A nanobody against Acinetobacter ThiS, change by change

The nanobody covers a face of the thiamine biosynthesis protein ThiS from Acinetobacter where strands present hydrophobic side chains, bordered by acidic residues, glycine-containing loops and part of a helix.

Target sequence: MSEINIQIEAYGGVTRFLPAETIHLKVENPIQVEQVLNQLIKKHPQAEQAVSLCACAIGENIISRQNTIDLDCTLVLLSPVAGG

Starting nanobody sequence: EVQLVESGGGVVQPGGSLRLSCAASGFAVSEVIIYWYRQAAGIERELIASIISRDRKLYVDSVKGRFTISRDNSENTMYLQMNSLRAEDTGLYYCAAIVEDPGGEYHMYWGQGTLVTVSS

Folding the sequences together gives this model.
């Protein structure tokens, strides 16, 4: 019913646009990965483009943004950076 | 110059194995995030495996337990060991890496792809 805590762990170019401290988001349960990312972007608008390019993972699994999260977890963001 | 060159693709029966190689130049595979993607006909390129840190390996569910991503730092080469191959694994396989330039900008580099065909 209530809320879950999602920790964000970022790798690659997206780290330039996020704080160095561990990011925790309290979100509704259940929630799609895409909606977690929307909340992250809302808190850190400068990261929007980089986050939009990230692959996502939980544990050892690469997952889609349409995946549903229903437990506390760490969401891994794995960025390529657009460019040359 | 950064280059990635895949090899090891071919035709194999279901249940078979292939080992894909990706020789890298212009950067050290030990220092970067490395990836394998695949692209089946008619669909977008799909990330299937990555090494994101020294010992963190990630896989999509469809290949987990069957495929293993690895690297050999002395040969500056990354690998994809593919076991228990299925018809749906048919496609072009690309290696990729994110490389940070001296100015702090990250760039993603791609190989040309190697074709894997799984058919009876």
């Amino acid at each position: 019913m209530s809320e879950i805590n999602i920790q964000i762990e970022a790798y690659g170019g997206v780290t330039r646009f996020l704080p160095a401290e561990t990011i925790h988001l309290k979100v509704e349960n259940p929630i799609q990965v895409e909606q977690v990312l929307n909340q992250l972007i809302k808190k850190h608008p400068q990261a929007e483009q980089a986050v939009s390019l990230c692959a996502c993972a939980i544990g050892e699994n690469i997952i889609s943004r349409q995946n549903t999260i229903d437990l506390d977890c760490t969401l891994v963001l794995l960025s390529p950076v657009a460019g040359g | 110059e950064v280059q990635l060159v895949e090899s090891g693709g071919g035709v194999v029966q279901p249940g078979g194995s292939l080992r894909l190689s990706c020789a890298a130049s212009g950067f050290a595979v030990s220092e970067v995030i490395i990836y394998w993607y695949r692209q089946a006909a008619g669909i977008e390129r799909e990330l299937i495996a990555s090494i994101i840190s020294r010992d963190r390996k990630l896989y999509v569910d469809s290949v987990k337990g069957r495929f293993t991503i690895s690297r050999d730092n002395s040969e500056n080469t990354m690998y994809l060991q593919m076991n228990s191959l299925r018809a749906e694994d048919t496609g072009l396989y690309y290696c990729a890496a994110i490389v940070e330039d001296p100015g702090g900008e990250y760039h993603m580099y791609w190989g040309q792809g190697t074709l894997v065909t799984v058919s009876s």

All structures and binding effects here are model predictions, and experiments might show otherwise. Residues are numbered sequentially along each chain, without an antibody numbering scheme.

At the start, the binder's CDR2 lays I52 against target Y11 and L78, pairs R56 with target E9, and hydrogen-bonds its backbone to that of target E60 and I62. In CDR3, binder Y106 rests on target G12, G13 and R16. Each round is compared with the incumbent, the best design up to that point.

1. In which direction does S50V shift affinity for the target? In neither; predicted affinity is about the same. Binder S50, in CDR2, has no stable contact, whereas valine reaches target L78. Meanwhile binder I52 loses target L78 and binder L58 loses target A57, so the new hydrophobic contact may merely replace others. The starting design remains the incumbent.

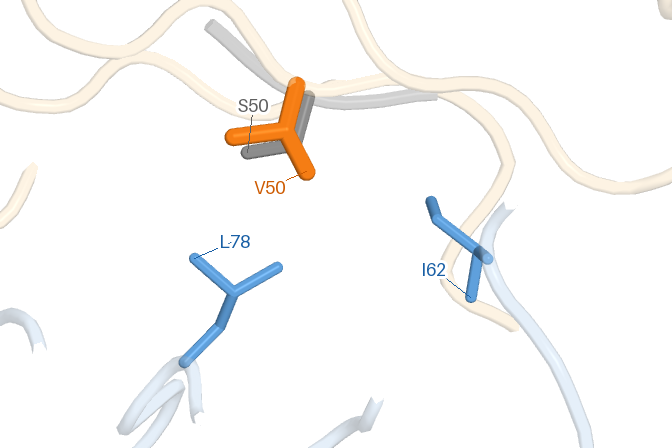
S50V is shown with the old side chain in gray, the new one in orange, and target I62 and L78 in blue. In every panel, a dashed line is a polar contact in that particular model; the text follows the consensus of the predictions, so the two can differ.

2. In the model, does E105Q tighten or loosen the complex? Neither, and the change is set aside. Binder E105, in CDR3, only grazes target R16, while glutamine forms a hydrogen bond to it. Giving up a negative charge near an arginine may offset that bond.

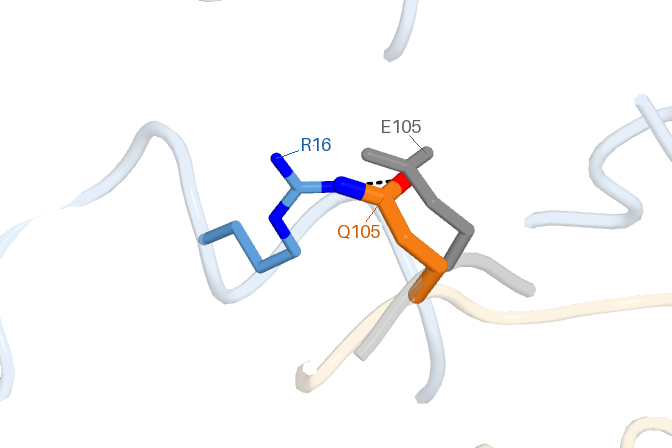
E105Q is shown with target R16.

3. Does M108L hurt or help binding? It is predicted to do neither, so methionine stays. This CDR3 residue brushes target P80, V81 and G84, and leucine retains just a faint contact with V81. Neither hydrophobic side chain appears to engage the target's C-terminal tail closely in this design.

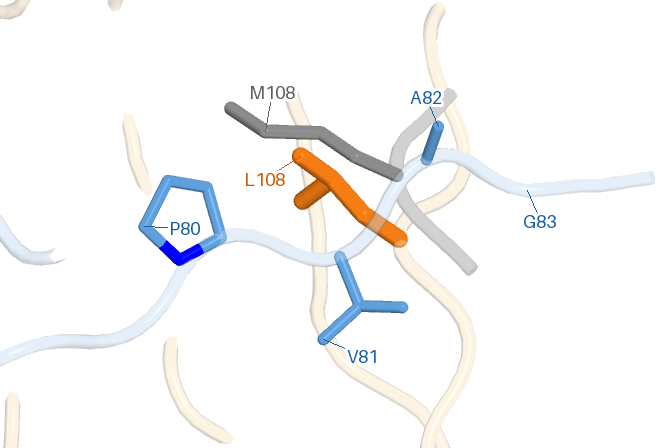
M108L is shown with target P80, V81, A82 and G83.

4. Would one expect the Y59W variant to bind less well than the incumbent? Yes, weaker binding is expected, and tyrosine stays. With either residue, this CDR2 position makes backbone-to-backbone hydrogen bonds with target E60 and I62. The contacts do not explain the loss, though the larger ring may be harder to accommodate.

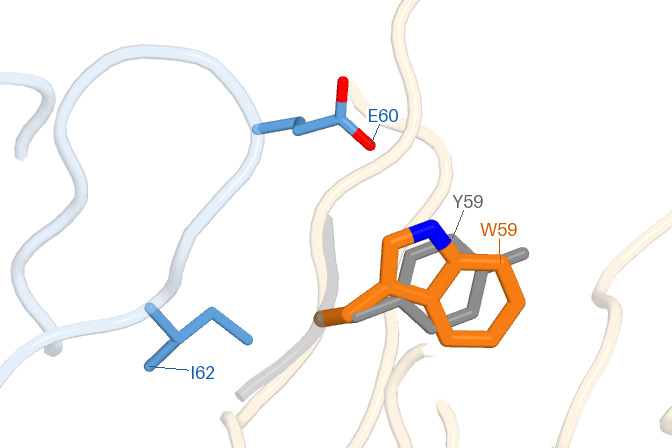
Y59W is shown with target E60 and I62.

5. Do I52L and Y59W together reduce the binder's hold on the target? Yes, the predicted hold is reduced, and both are dropped. Leucine meets target Y11 and L78 as isoleucine does, binder position 59 keeps its backbone bonds, and binder R56 gains a hydrogen bond to the backbone of target G59. Tryptophan is the likely cause, since it is unfavorable alone; leucine's own effect is unknown.

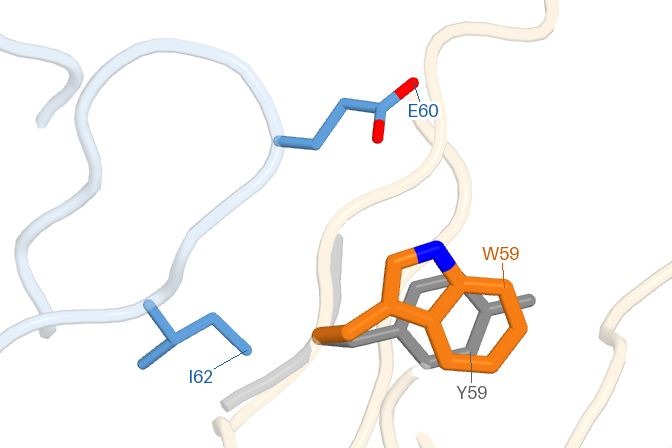
Y59W is shown with target E60 and I62.

6. Which way does E105Y move affinity? Neither way; computed affinity is comparable, and the incumbent stands. Tyrosine lies against target R16, which glutamate only skims, and binder Y35 gains a hydrogen bond to the backbone of target S79. Aromatic rings often pair well with arginine, but these additions bring no evident benefit.

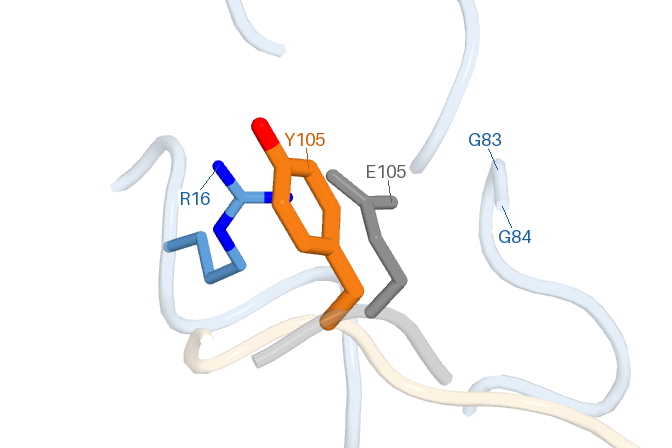
E105Y is shown with target R16, G83 and G84.

7. Does S53P tighten or loosen the modelled complex? It tightens it, and this variant becomes the incumbent. Serine at this CDR2 position has no lasting contact, whereas proline sits against target Y11. Proline's nonpolar ring suits an aromatic face, and its restricted backbone may also steady the loop in a binding shape.

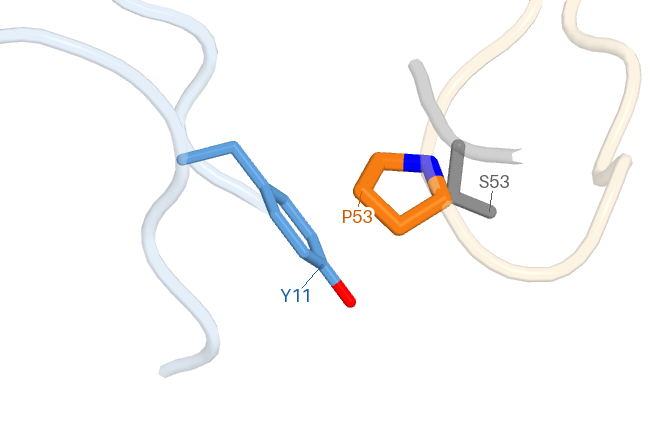
S53P is shown with target Y11.

8. Do G104D and E105W hurt or help binding? Neither, by prediction, so the pair is left behind. Binder position 104 goes from a glancing contact with target R16 to a hydrogen bond through its own backbone. E105 has a salt bridge to R16 in this incumbent, which tryptophan reduces to a light touch. That loss may cancel the gains, which include binder Y35 bonding to target S79 and binder L58 meeting target L78.

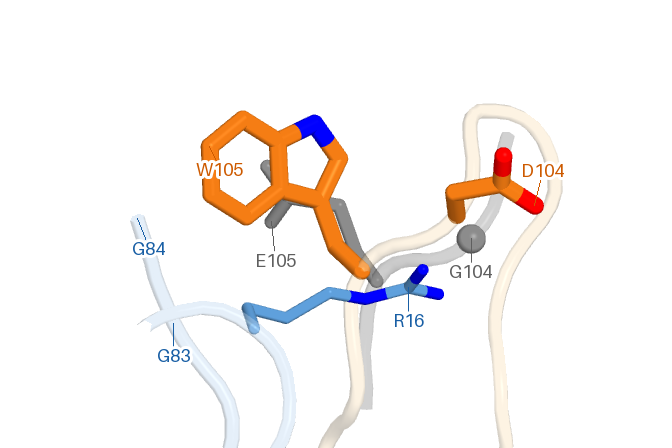
G104D and E105W are shown with target R16, G83 and G84.

9. Would one anticipate poorer binding with Y106N and M108I? No, comparable binding is anticipated, and the incumbent stays. Binder Y106 rests on target G12 and G13, and binder M108 now lies against target P80 and V81. Their replacements make only slight contacts in the same areas, suggesting that the original packing contributes little overall.

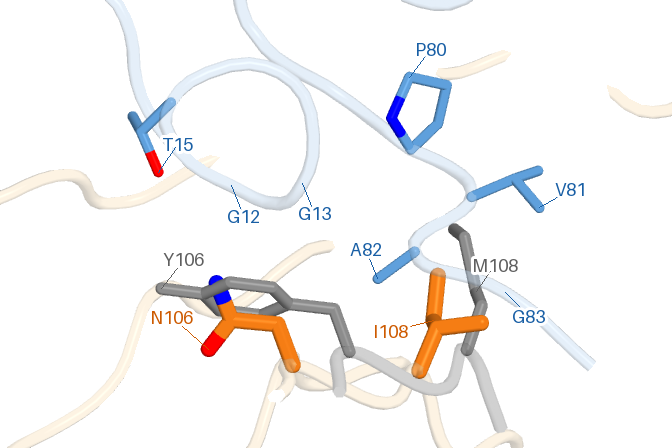
Y106N and M108I are shown with target G12, G13, T15 and P80 through G83.

10. Does Y106F weaken the binder's hold? No, the computed hold is essentially unaffected, and tyrosine is retained. Phenylalanine covers target G12 and G13 just as tyrosine does. Glycines leave the backbone exposed to a flat ring, and the tyrosine hydroxyl seems dispensable here.

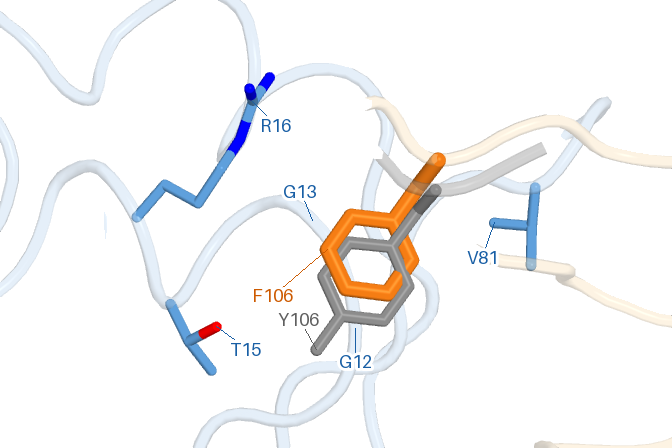
Y106F is shown with target G12, G13, T15, R16 and V81.

11. In which direction does H107F shift affinity? In neither, according to the prediction, and the change is not kept. Histidine at this CDR3 position grazes target V81, while phenylalanine makes no consistent contact. A more hydrophobic ring probably offers little at a position so peripheral to the interface.

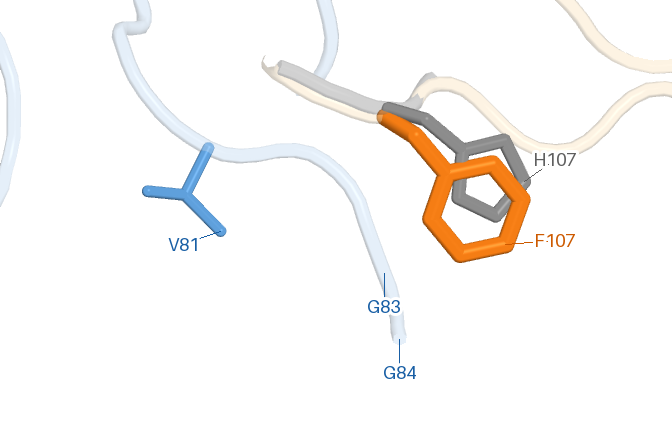
H107F is shown with target V81, G83 and G84.

12. In the model, do Y106Q and M108R tighten or loosen the complex? They tighten it, and both join S53P in the incumbent. Glutamine trades tyrosine's packing against target G12 and G13 for a faint touch on G13. Arginine gives up methionine's contact with target P80 but stays against V81 and hydrogen-bonds to its backbone. Binder I33 and Y35 gain contact with target L78, and Y35 bonds to the backbone of target S79. Salt bridges from binder K64 to target E60 and binder E105 to target R16 disappear. Bonding to the tail's exposed backbone may outweigh these losses, though neither change can be credited alone.

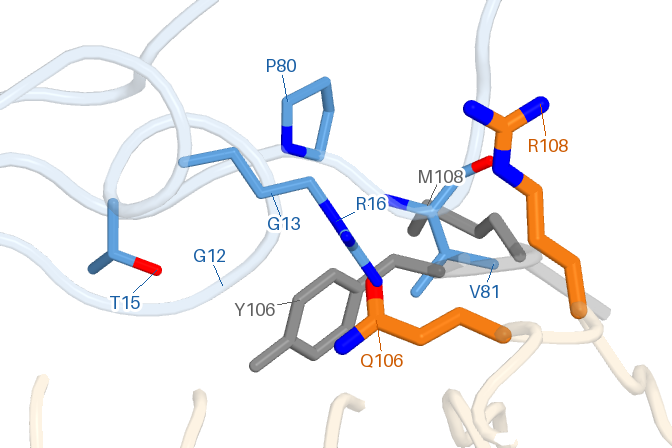
Y106Q and M108R are shown with target G12, G13, T15, R16, P80 and V81.

13. Does R108H hurt or help binding? It is predicted to help, and histidine enters the incumbent. Arginine engages target V81, whereas histidine lies against both V81 and A82 and bonds to the backbone of A82. In the binder's framework, R45 gains a hydrogen bond to the backbone of target G84. Binder W110 bonds to the backbone of target G83 and exchanges packing against A82 for G84, while binder I33 loses target L78. The compact polar ring plausibly lets the tail settle along the framework.

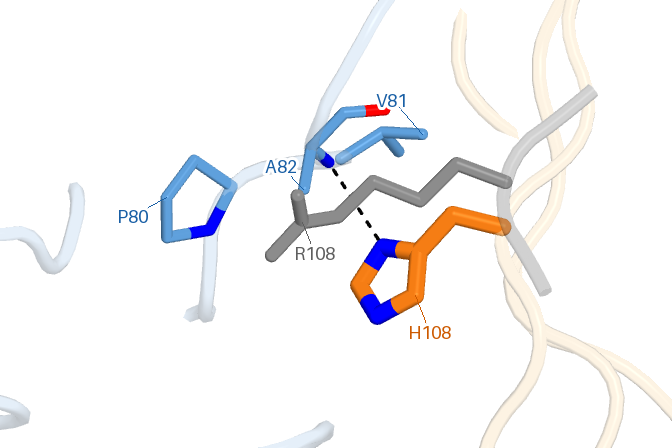
R108H is shown with target P80, V81 and A82.

14. Would one expect the I98M variant to bind less well? No, similar binding is expected, so isoleucine stays. This CDR3 side chain switches from target V81 to G12, and binder I33 regains target L78. The longer, more flexible methionine seems to exchange one contact for another of similar worth.

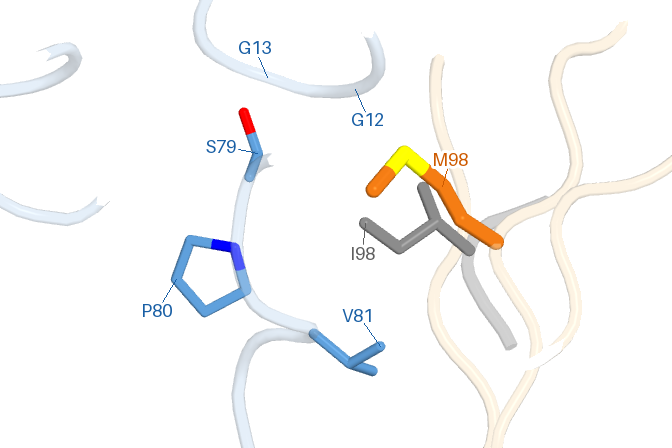
I98M is shown with target G12, G13, S79, P80 and V81.

15. Does Q106I reduce how well the binder holds on? No, the modelled hold is much the same, and the incumbent stands. Binder Q106 now rests against target G12 and hydrogen-bonds to the backbone of G13. Isoleucine cannot make that side-chain bond and leans on target R16 instead, which may compensate.

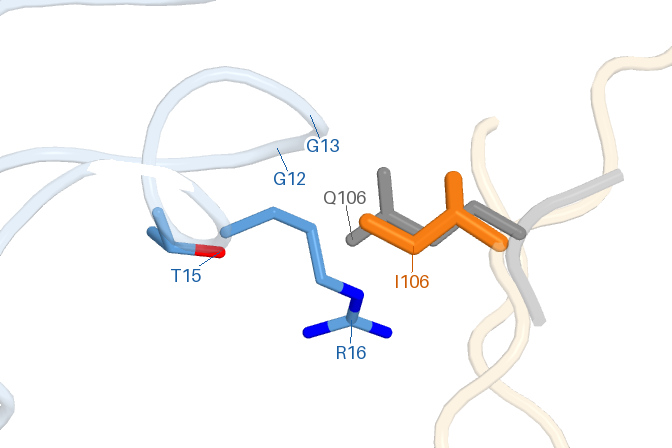
Q106I is shown with target G12, G13, T15 and R16.

16. Which way do R56Y and Q106S move affinity? Downward; predicted affinity drops, and neither is kept. Binder R56 forms a salt bridge with target E9 and a hydrogen bond with Y11. Tyrosine abandons both to lie against target G59 and bond to its backbone. Serine loses glutamine's contacts with target G12 and G13, while binder I33 regains target L78. Since position 106 tolerates other replacements, the lost arginine is the likelier cause, but the two effects are not separated.

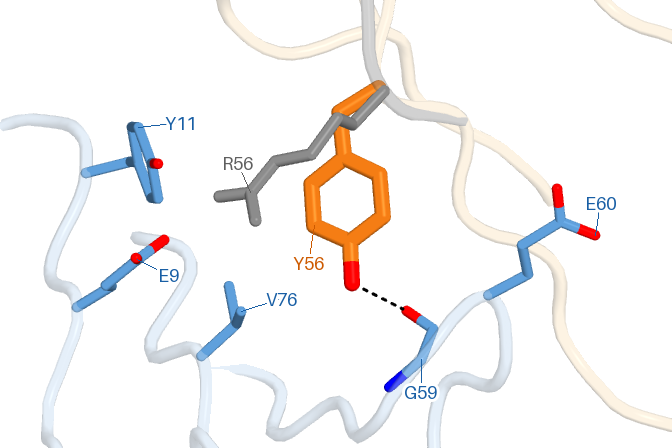
R56Y is shown with target E9, Y11, G59, E60 and V76.

17. Does Q106L tighten or loosen the modelled complex? Neither, and glutamine stays. Leucine preserves the contact with target G12 but lacks the hydrogen bond to the backbone of G13. As with isoleucine, the result suggests that this bond is not essential.

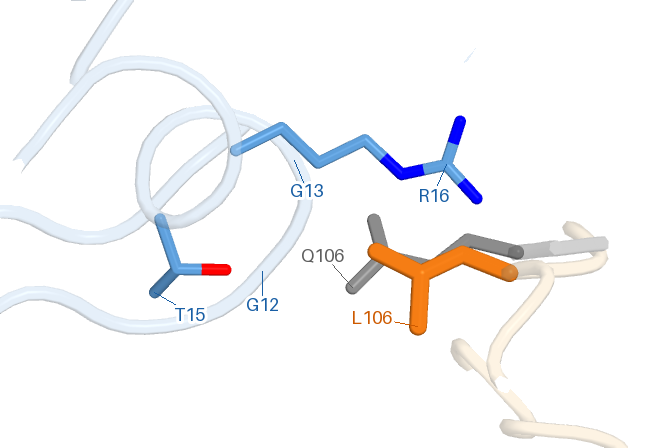
Q106L is shown with target G12, G13, T15 and R16.

The best design overall is the incumbent from round 13. It differs from the start by S53P, Y106Q and M108H, and is predicted to bind far better, with a confidently modelled interface.

Final sequence: EVQLVESGGGVVQPGGSLRLSCAASGFAVSEVIIYWYRQAAGIERELIASIIPRDRKLYVDSVKGRFTISRDNSENTMYLQMNSLRAEDTGLYYCAAIVEDPGGEQHHYWGQGTLVTVSS

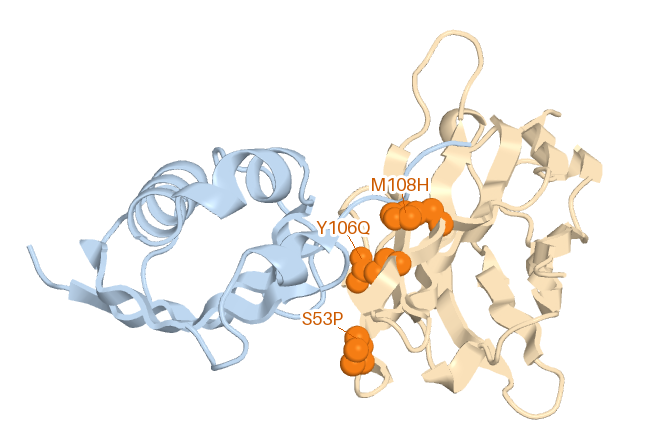
The whole final complex is shown with the target in pale blue, the binder in pale orange, and side chains that differ from the start as orange spheres.

The predictions favor a binder that covers the target's hydrophobic strands and also secures its C-terminal tail. Target Y11 suits nonpolar neighbors, here binder I33, I52 and P53, with proline preferred to serine at 53. Nearby, binder R54 and R56 supply positive charge for target E9. Hydrophobic binder L47, L58 and V60 surround target I62, while binder Y59 pairs backbone to backbone with target E60 and I62.

At the tail, the favored design encloses target V81 with binder Y35, Y37, A96, I98, H108 and W110. Binder Y35, Y37, R45, H108 and W110 also offer hydrogen bonds to the target backbone between S79 and G84. Histidine, able both to pack and to bond, fares best among the residues tried at 108.

The predictions argue against tryptophan at binder position 59, and against replacing R56 with tyrosine while shortening Q106 to serine. They show little reward for reworking contacts with target R16, and binder position 106 accepts several aromatic, aliphatic and polar side chains.